A phenylalanine on a β-strand, flanked by aliphatic residues and polar loops, marked the binding site on the target, a zinc finger/thioredoxin putative domain-containing protein from Bradyrhizobium (possibly a single domain of it). The binder was a 112-residue nanobody, numbered sequentially rather than by an antibody scheme. All structures and binding changes reported here were predicted by computation, not observed.

Target sequence: MSFVQIQCTRCKTVFRDRAGRLQDGYSRQCPSCEVVLFFAEDSPNPQVKQAMKRARQARKEQRETEMARMSAPQPRANSSRAHTGRIQLSSEDDGD

Starting design: EVQLVESGGGLVQAGGSLRLSCVASGITLEGNFMAWYRQPPGNERDWVATIYKTRTYYADSVKGRFTVSRDNAKNTLYLQMNSLEPEDTATYYCWDERNNIWGQGTLVTVSS

At the start, that phenylalanine, target Phe38, lay against binder Phe33, Trp47, Thr50 and Tyr57. Binder Arg45, Lys53 and Arg55 formed salt bridges with target Glu34, Asp42 and Asp24, respectively. Each mutant was built from, and compared with, the best design so far. Changed residues always belong to the binder, and their contact partners to the target.

The first mutant was p.Tyr52Leu/p.Asn100His. Tyr52 in CDR2 had rested on target Ala40, Asp42 and Pro44 and hydrogen-bonded to Asp42, while Asn100 in CDR3 had bonded to the Arg10 backbone. The predicted effect on binding was strongly unfavorable. No reliable complex emerged. Leucine lacks both ring and hydroxyl, and histidine may not reproduce an amide's geometry, so either could have contributed.

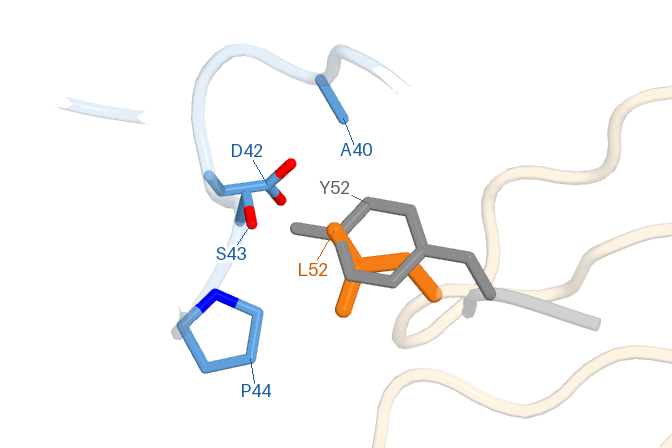
Close-up of p.Tyr52Leu near target Ala40, Asp42, Ser43 and Pro44, with the old side chain gray, the new one orange and target residues blue. In every panel, a dashed line is a polar contact in that particular model; a bond that most other predictions lack is treated as absent in the text.

In p.Lys53Arg/p.Glu97Arg, the changes replaced a CDR2 lysine paired with target Asp42 and a CDR3 glutamate hydrogen-bonded to Thr9. Given this pair, the model expected greatly diminished binding. The binder's position was left uncertain. The first change conserved charge, whereas the second reversed it and added length, making Arg97 the more plausible cause.

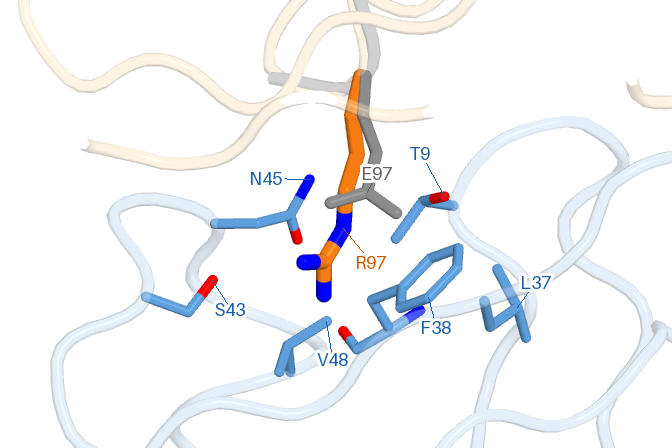
Position 97 in p.Glu97Arg, overlaid on the earlier pose, with target Thr9, Leu37 and Phe38.

The mutant p.Glu97Leu/p.Arg98His again altered the partner of target Thr9, together with an arginine that lay against Pro44. Relative to the starting design, it was predicted to be a far poorer binder. It could not be placed with confidence. A leucine side chain cannot hydrogen-bond, which may have mattered here, although His98 could equally have been responsible.

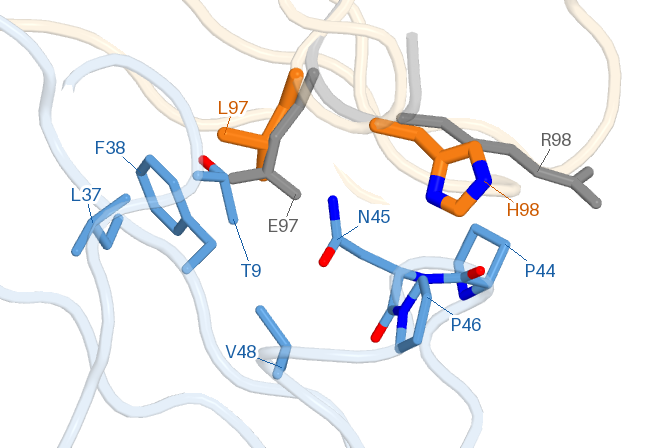
The changes p.Glu97Leu/p.Arg98His, superimposed on the earlier pose, near target Thr9, Leu37, Phe38 and Pro44.

The same residues, facing target Thr9 and Pro44, were replaced in p.Glu97Gln/p.Arg98Tyr. This mutant was a clear winner for predicted binding, by a large margin, and became the best design so far. Gln97 bonded to Thr9 through its own backbone, packed against Leu37 and hydrogen-bonded to the Phe38 backbone, while Tyr98 lay on Asn45 and Pro46. Binder Phe33 also reached target Phe39 and Asn100 reached Thr9, although contacts from Tyr37 to Glu34, Tyr52 to Pro44 and Trp95 to Arg10 lapsed. Unlike glutamate, glutamine is neutral and can donate a side-chain hydrogen bond, which probably suited the strand backbone. The two contributions were not separated.

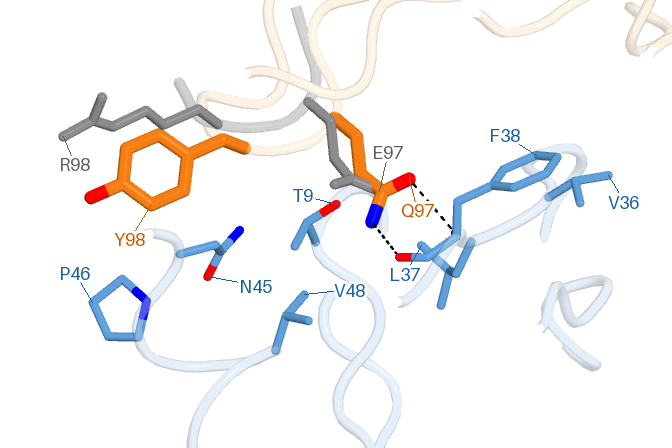
The changes p.Glu97Gln/p.Arg98Tyr, with target Thr9, Leu37, Phe38, Asn45 and Pro46.

Next came p.Phe33Ile/p.Tyr52Phe. Phe33 in CDR1 had covered target Phe38, Phe39 and Ala40, and Tyr52 had hydrogen-bonded to Asp42 and the Ser43 backbone. The modelled hold on the target became much looser. Ile33 reached only Phe38, Phe52 packed on Phe38, Ala40 and Asp42 without hydrogen bonds, and binder Trp47 lost Phe38. The smaller, branched isoleucine probably covered the strand less well, perhaps compounding the loss of the hydroxyl.

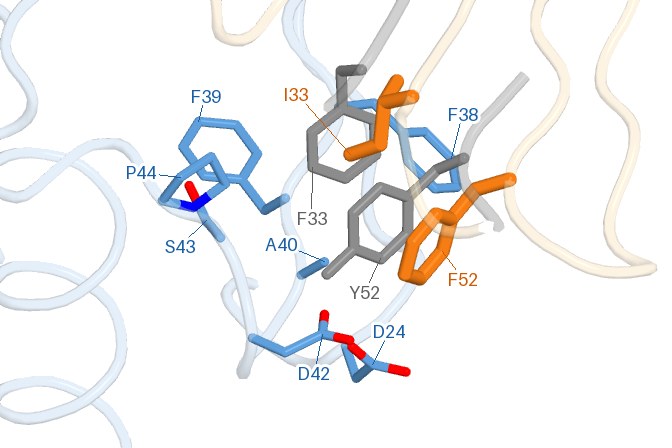
The changes p.Phe33Ile/p.Tyr52Phe beside target Phe38, Phe39, Ala40 and Asp42.

The pair p.Tyr52Asn/p.Tyr57Ile exchanged CDR2 tyrosines that had contacted the target's Asp42 loop and Phe38, respectively. It rendered the binder far less sticky in the prediction. No dependable binding arrangement was found. Both replacements were smaller and nonaromatic, and may have left these surfaces poorly covered.

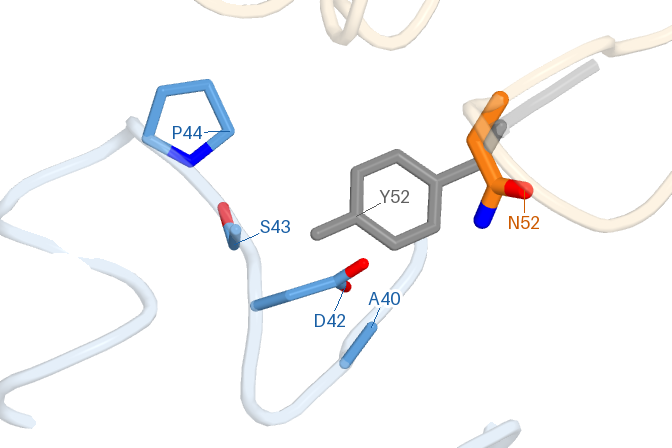
The change p.Tyr52Asn, with target Ala40, Asp42, Ser43 and Pro44.

In p.Gly31Leu/p.Tyr52Arg, a CDR1 glycine that grazed target Pro44 was changed along with the tyrosine on Ala40 and Asp42. The computed verdict on binding was strongly unfavorable. The binder adopted a different pose, in which Leu31 had no stable partner and Arg52 lay against Phe38. Although arginine might have paired with Asp42, it did not, suggesting that opposite charge alone was insufficient; leucine may also have restricted CDR1.

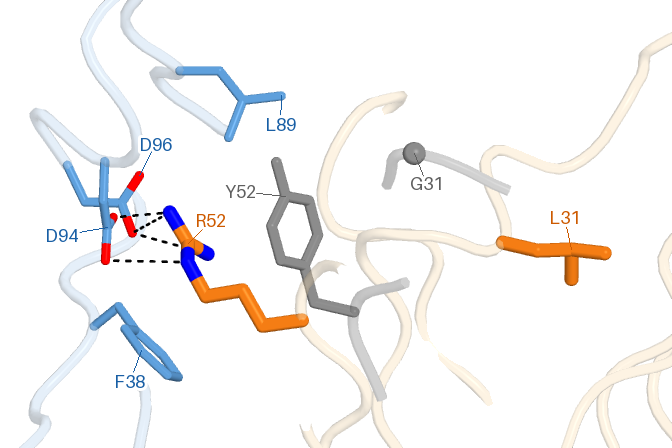
The changes p.Gly31Leu/p.Tyr52Arg, with the old binder overlaid on the new pose, and target Phe38, Leu89, Asp94 and Asp96.

The mutant p.Tyr57Leu/p.Tyr98Gly replaced rings lying on target Phe38 and on Asn45 and Pro46, respectively. With these changes, binding was expected to be diminished. Leu57 only brushed Phe38, as Gly98 did Asn45, although binder Arg45 gained packing on target Glu34 and Gln97 on Phe38. Lost aromatic packing offered a likely explanation, but this mutant alone could not show which ring mattered.

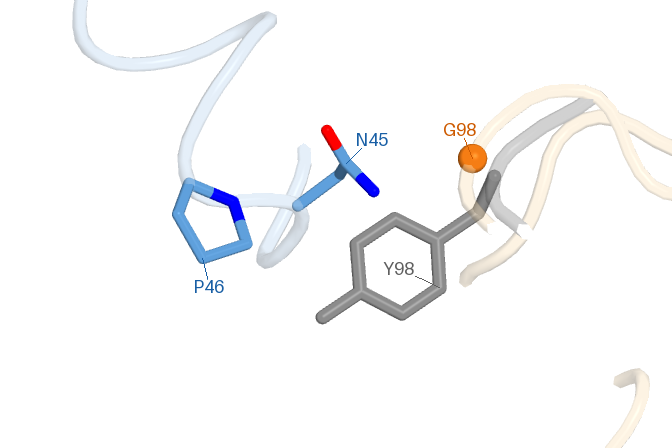
The change p.Tyr98Gly next to target Asn45 and Pro46.

In p.Thr50Lys/p.Tyr52Leu, the original threonine had touched target Phe38 and the tyrosine had engaged Ala40, Asp42 and Ser43. Against the best design so far, the mutant was modelled as a much poorer binder. Its placement was unresolved. A long, charged lysine was probably ill suited to the aromatic cluster around Phe38, and Leu52 again removed a ring.

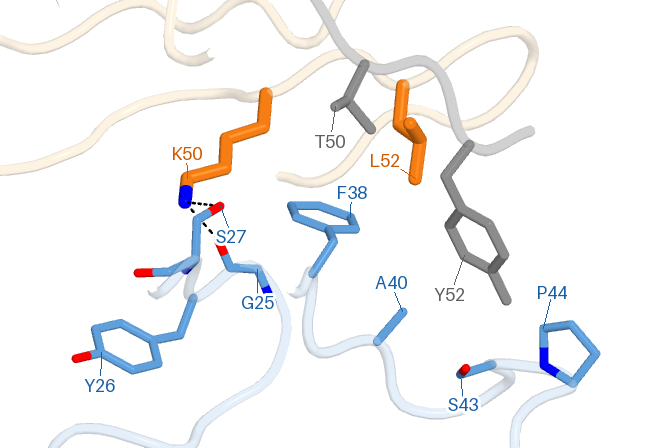
The changes p.Thr50Lys/p.Tyr52Leu, with target Tyr26, Phe38, Ala40 and Pro44.

The changes p.Tyr98Asp/p.Asn100Gln affected the ring on target Asn45 and Pro46 and the amide bonded to the Thr9 and Arg10 backbone. The pair lost heavily on predicted binding. No trustworthy complex was obtained. Aspartate introduced a charge with no evident partner, and the longer glutamine may have misplaced the amide.

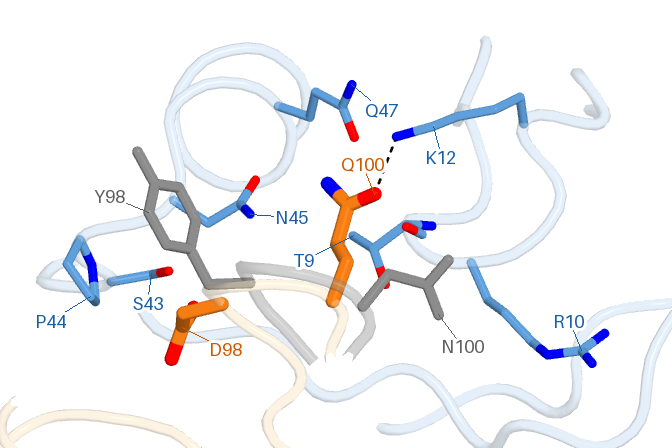
The changes p.Tyr98Asp/p.Asn100Gln near target Thr9, Arg10, Pro44 and Asn45.

The mutant p.Tyr52Phe/p.Asn100Gly altered residues hydrogen-bonded to target Asp42 and Ser43 and to Thr9 and Arg10, respectively. The predicted hold was neither appreciably tighter nor looser, and the mutant was not carried forward. Phe52 lay along Ala40, Asp42, Ser43 and Pro44, whereas Gly100 scarcely reached Thr9. Binder Lys53 gained a bond to the target's Asp42 backbone, and Arg45 packed on Glu34, possibly in compensation. Thus the ring at 52 seemed more important than its hydroxyl, and Ile33 became the likelier cause of the earlier loss with Phe52.

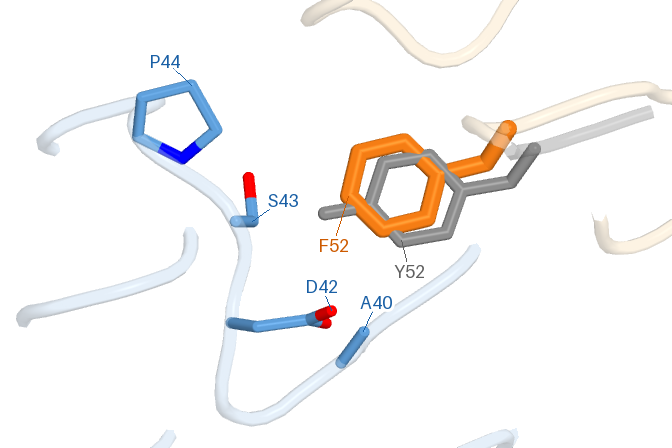
The change p.Tyr52Phe, with target Ala40, Asp42, Ser43 and Pro44.

In p.Trp95Ser/p.Tyr98Arg, the original CDR3 rings had rested on target Val35 and on Asn45 and Pro46, respectively. The binder was computed to be much less sticky. The model settled on no convincing orientation. Because the starting design had accommodated Arg98, loss of the large indole over Val35 was the more likely disruption.

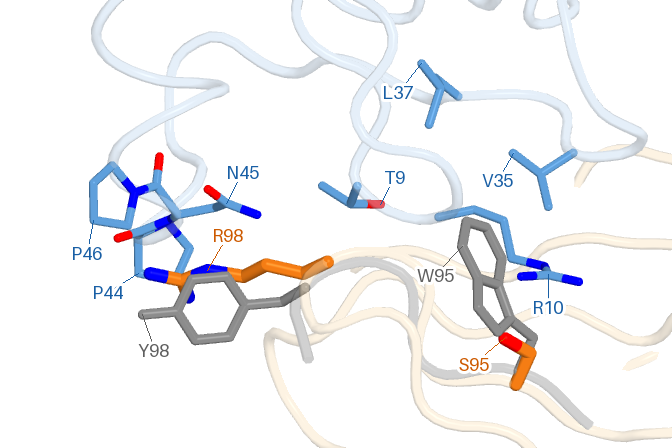
The changes p.Trp95Ser/p.Tyr98Arg, overlaid on the earlier pose, with target Val35, Leu37, Asn45 and Pro46.

The pair p.Met34Ile/p.Tyr98Gly combined a CDR1 methionine lacking persistent target contact with the tyrosine on Asn45 and Pro46. Its predicted effect on binding was favorable, and it became the best design so far. Ile34 likewise had no steady partner, and Gly98 only skimmed Thr9, Asn45 and Gln47, so the contacts did not explain the gain. Isoleucine may have altered the nanobody's internal packing, or glycine may have relaxed CDR3. The tolerance of Gly98 here pointed to Leu57 as the probable liability in the earlier pairing.

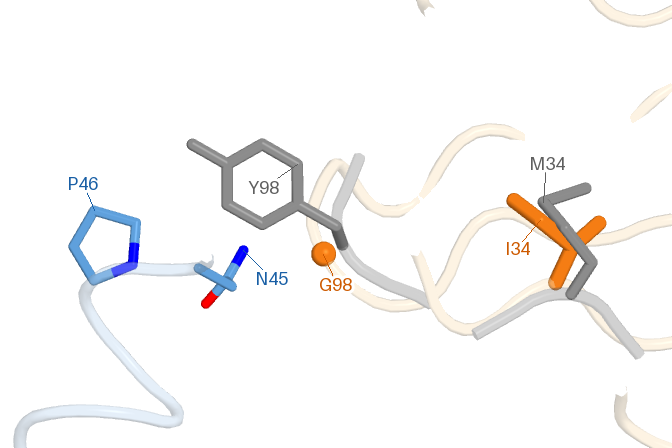
The changes p.Met34Ile/p.Tyr98Gly, with target Asn45 and Pro46.

In p.Trp95Ser/p.Gln97Tyr, the tryptophan had covered target Val35, and the glutamine had engaged Thr9, Leu37 and the Phe38 backbone. Given both changes, the model expected sharply diminished binding. The binding mode was indeterminate. Serine again removed hydrophobic surface, and a rigid tyrosine may not have fitted where the amide met the strand.

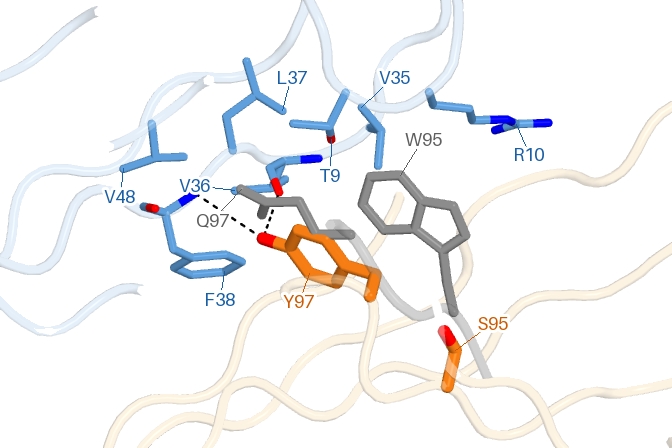
The changes p.Trp95Ser/p.Gln97Tyr beside target Thr9, Val35, Leu37 and Phe38.

The mutant p.Phe33Trp/p.Asn100Phe enlarged residues that had contacted target Phe38, Phe39 and Ala40, and Thr9 and Arg10, respectively. It was predicted to be a far poorer binder than the best design so far. No well-supported complex formed. Crowding at either site was plausible, particularly as position 100 had tolerated the much smaller glycine.

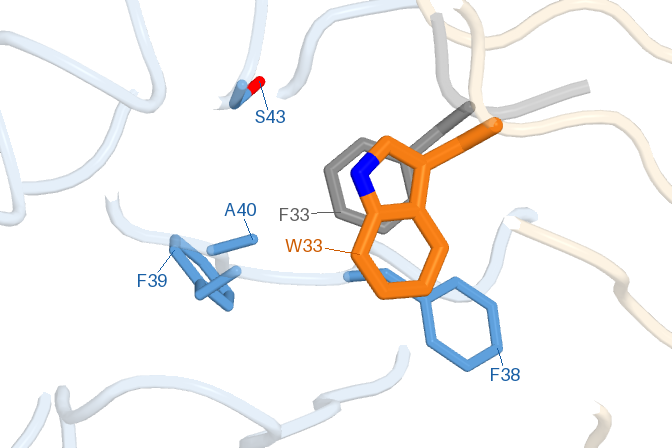
The change p.Phe33Trp, with target Phe38, Phe39, Ala40 and Ser43.

In p.Gly31His/p.Tyr52Trp, the glycine had lightly touched target Pro44, and the tyrosine had lain along Ala40, Asp42 and Ser43. This pair lost by a wide margin in modelled binding. Its position on the target was uncertain. Both changes added bulk beside the same loop, so aromatic character may not have sufficed without the appropriate size.

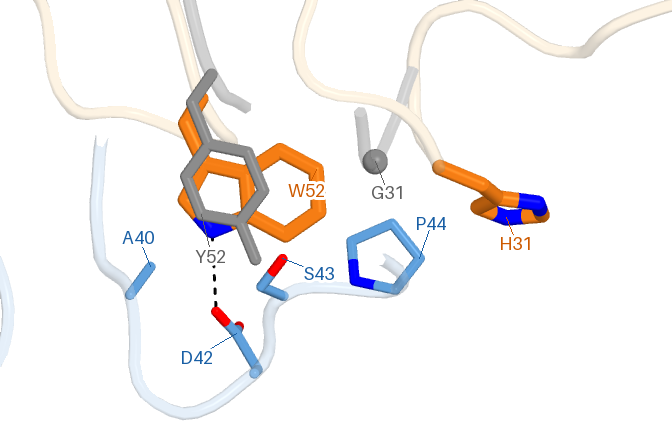
The changes p.Gly31His/p.Tyr52Trp near target Ala40, Asp42, Ser43 and Pro44.

The changes p.Thr50Ser/p.Gly98Arg replaced the threonine against target Phe38 and the glycine near Thr9, Asn45 and Gln47. The computed hold became far looser. No reliable structure of the complex resulted. Serine lacked a methyl group that may have supported Phe38, while arginine, although present at the start, may have suited the altered CDR3 less well.

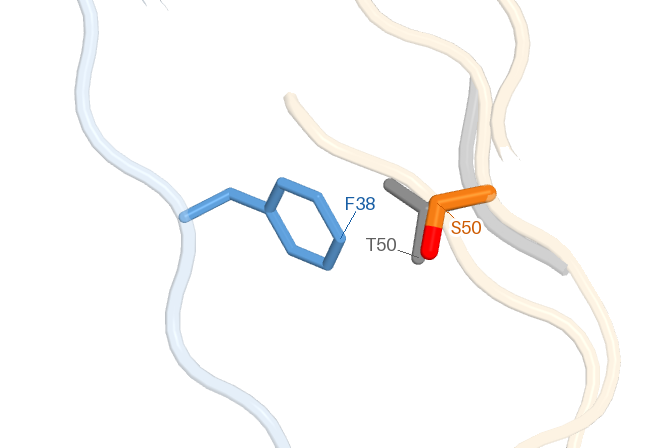
The change p.Thr50Ser, superimposed on the earlier pose, with target Phe38.

The best design overall was p.Met34Ile/p.Glu97Gln/p.Arg98Gly relative to the start. It was predicted to bind far better than the starting design, and its interface was modelled with confidence.

Final design: EVQLVESGGGLVQAGGSLRLSCVASGITLEGNFIAWYRQPPGNERDWVATIYKTRTYYADSVKGRFTVSRDNAKNTLYLQMNSLEPEDTATYYCWDQGNNIWGQGTLVTVSS

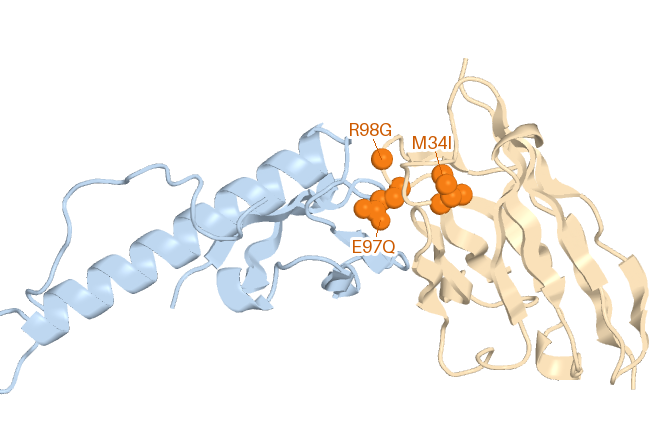
The final complex, with the target pale blue, the binder pale orange and side chains differing from the start shown as orange spheres.

Because every mutant carried paired changes, preferences at single positions remained inferences. The predictions favored enclosing target Phe38 with aromatic side chains at binder positions 33, 47 and 57 and a compact threonine at 50, and covering target Val35 with binder Tyr37, Trp95 and Trp102. They favored a neutral amide at 97, able to bond to the strand backbone, and a tyrosine- or phenylalanine-sized ring at 52 along the target's Asp42 loop. Binder Arg45, Lys53 and Arg55 retained salt bridges to the surrounding acidic residues, although their necessity was not established. Position 98 accommodated tyrosine or glycine, the latter doing best alongside Ile34, and position 100 accepted asparagine or, together with Phe52, glycine.

The predictions disfavored mutants that shrank the rings at 33, 57 or 95, made 52 nonaromatic, added bulk at 31, 33, 52 or 100, replaced Thr50, or put a charged or hydrophobic residue at 97. Overall, they favored closely fitted aromatic cover over the target's strand, with hydrogen bonds to its backbone and positive charges at the rim.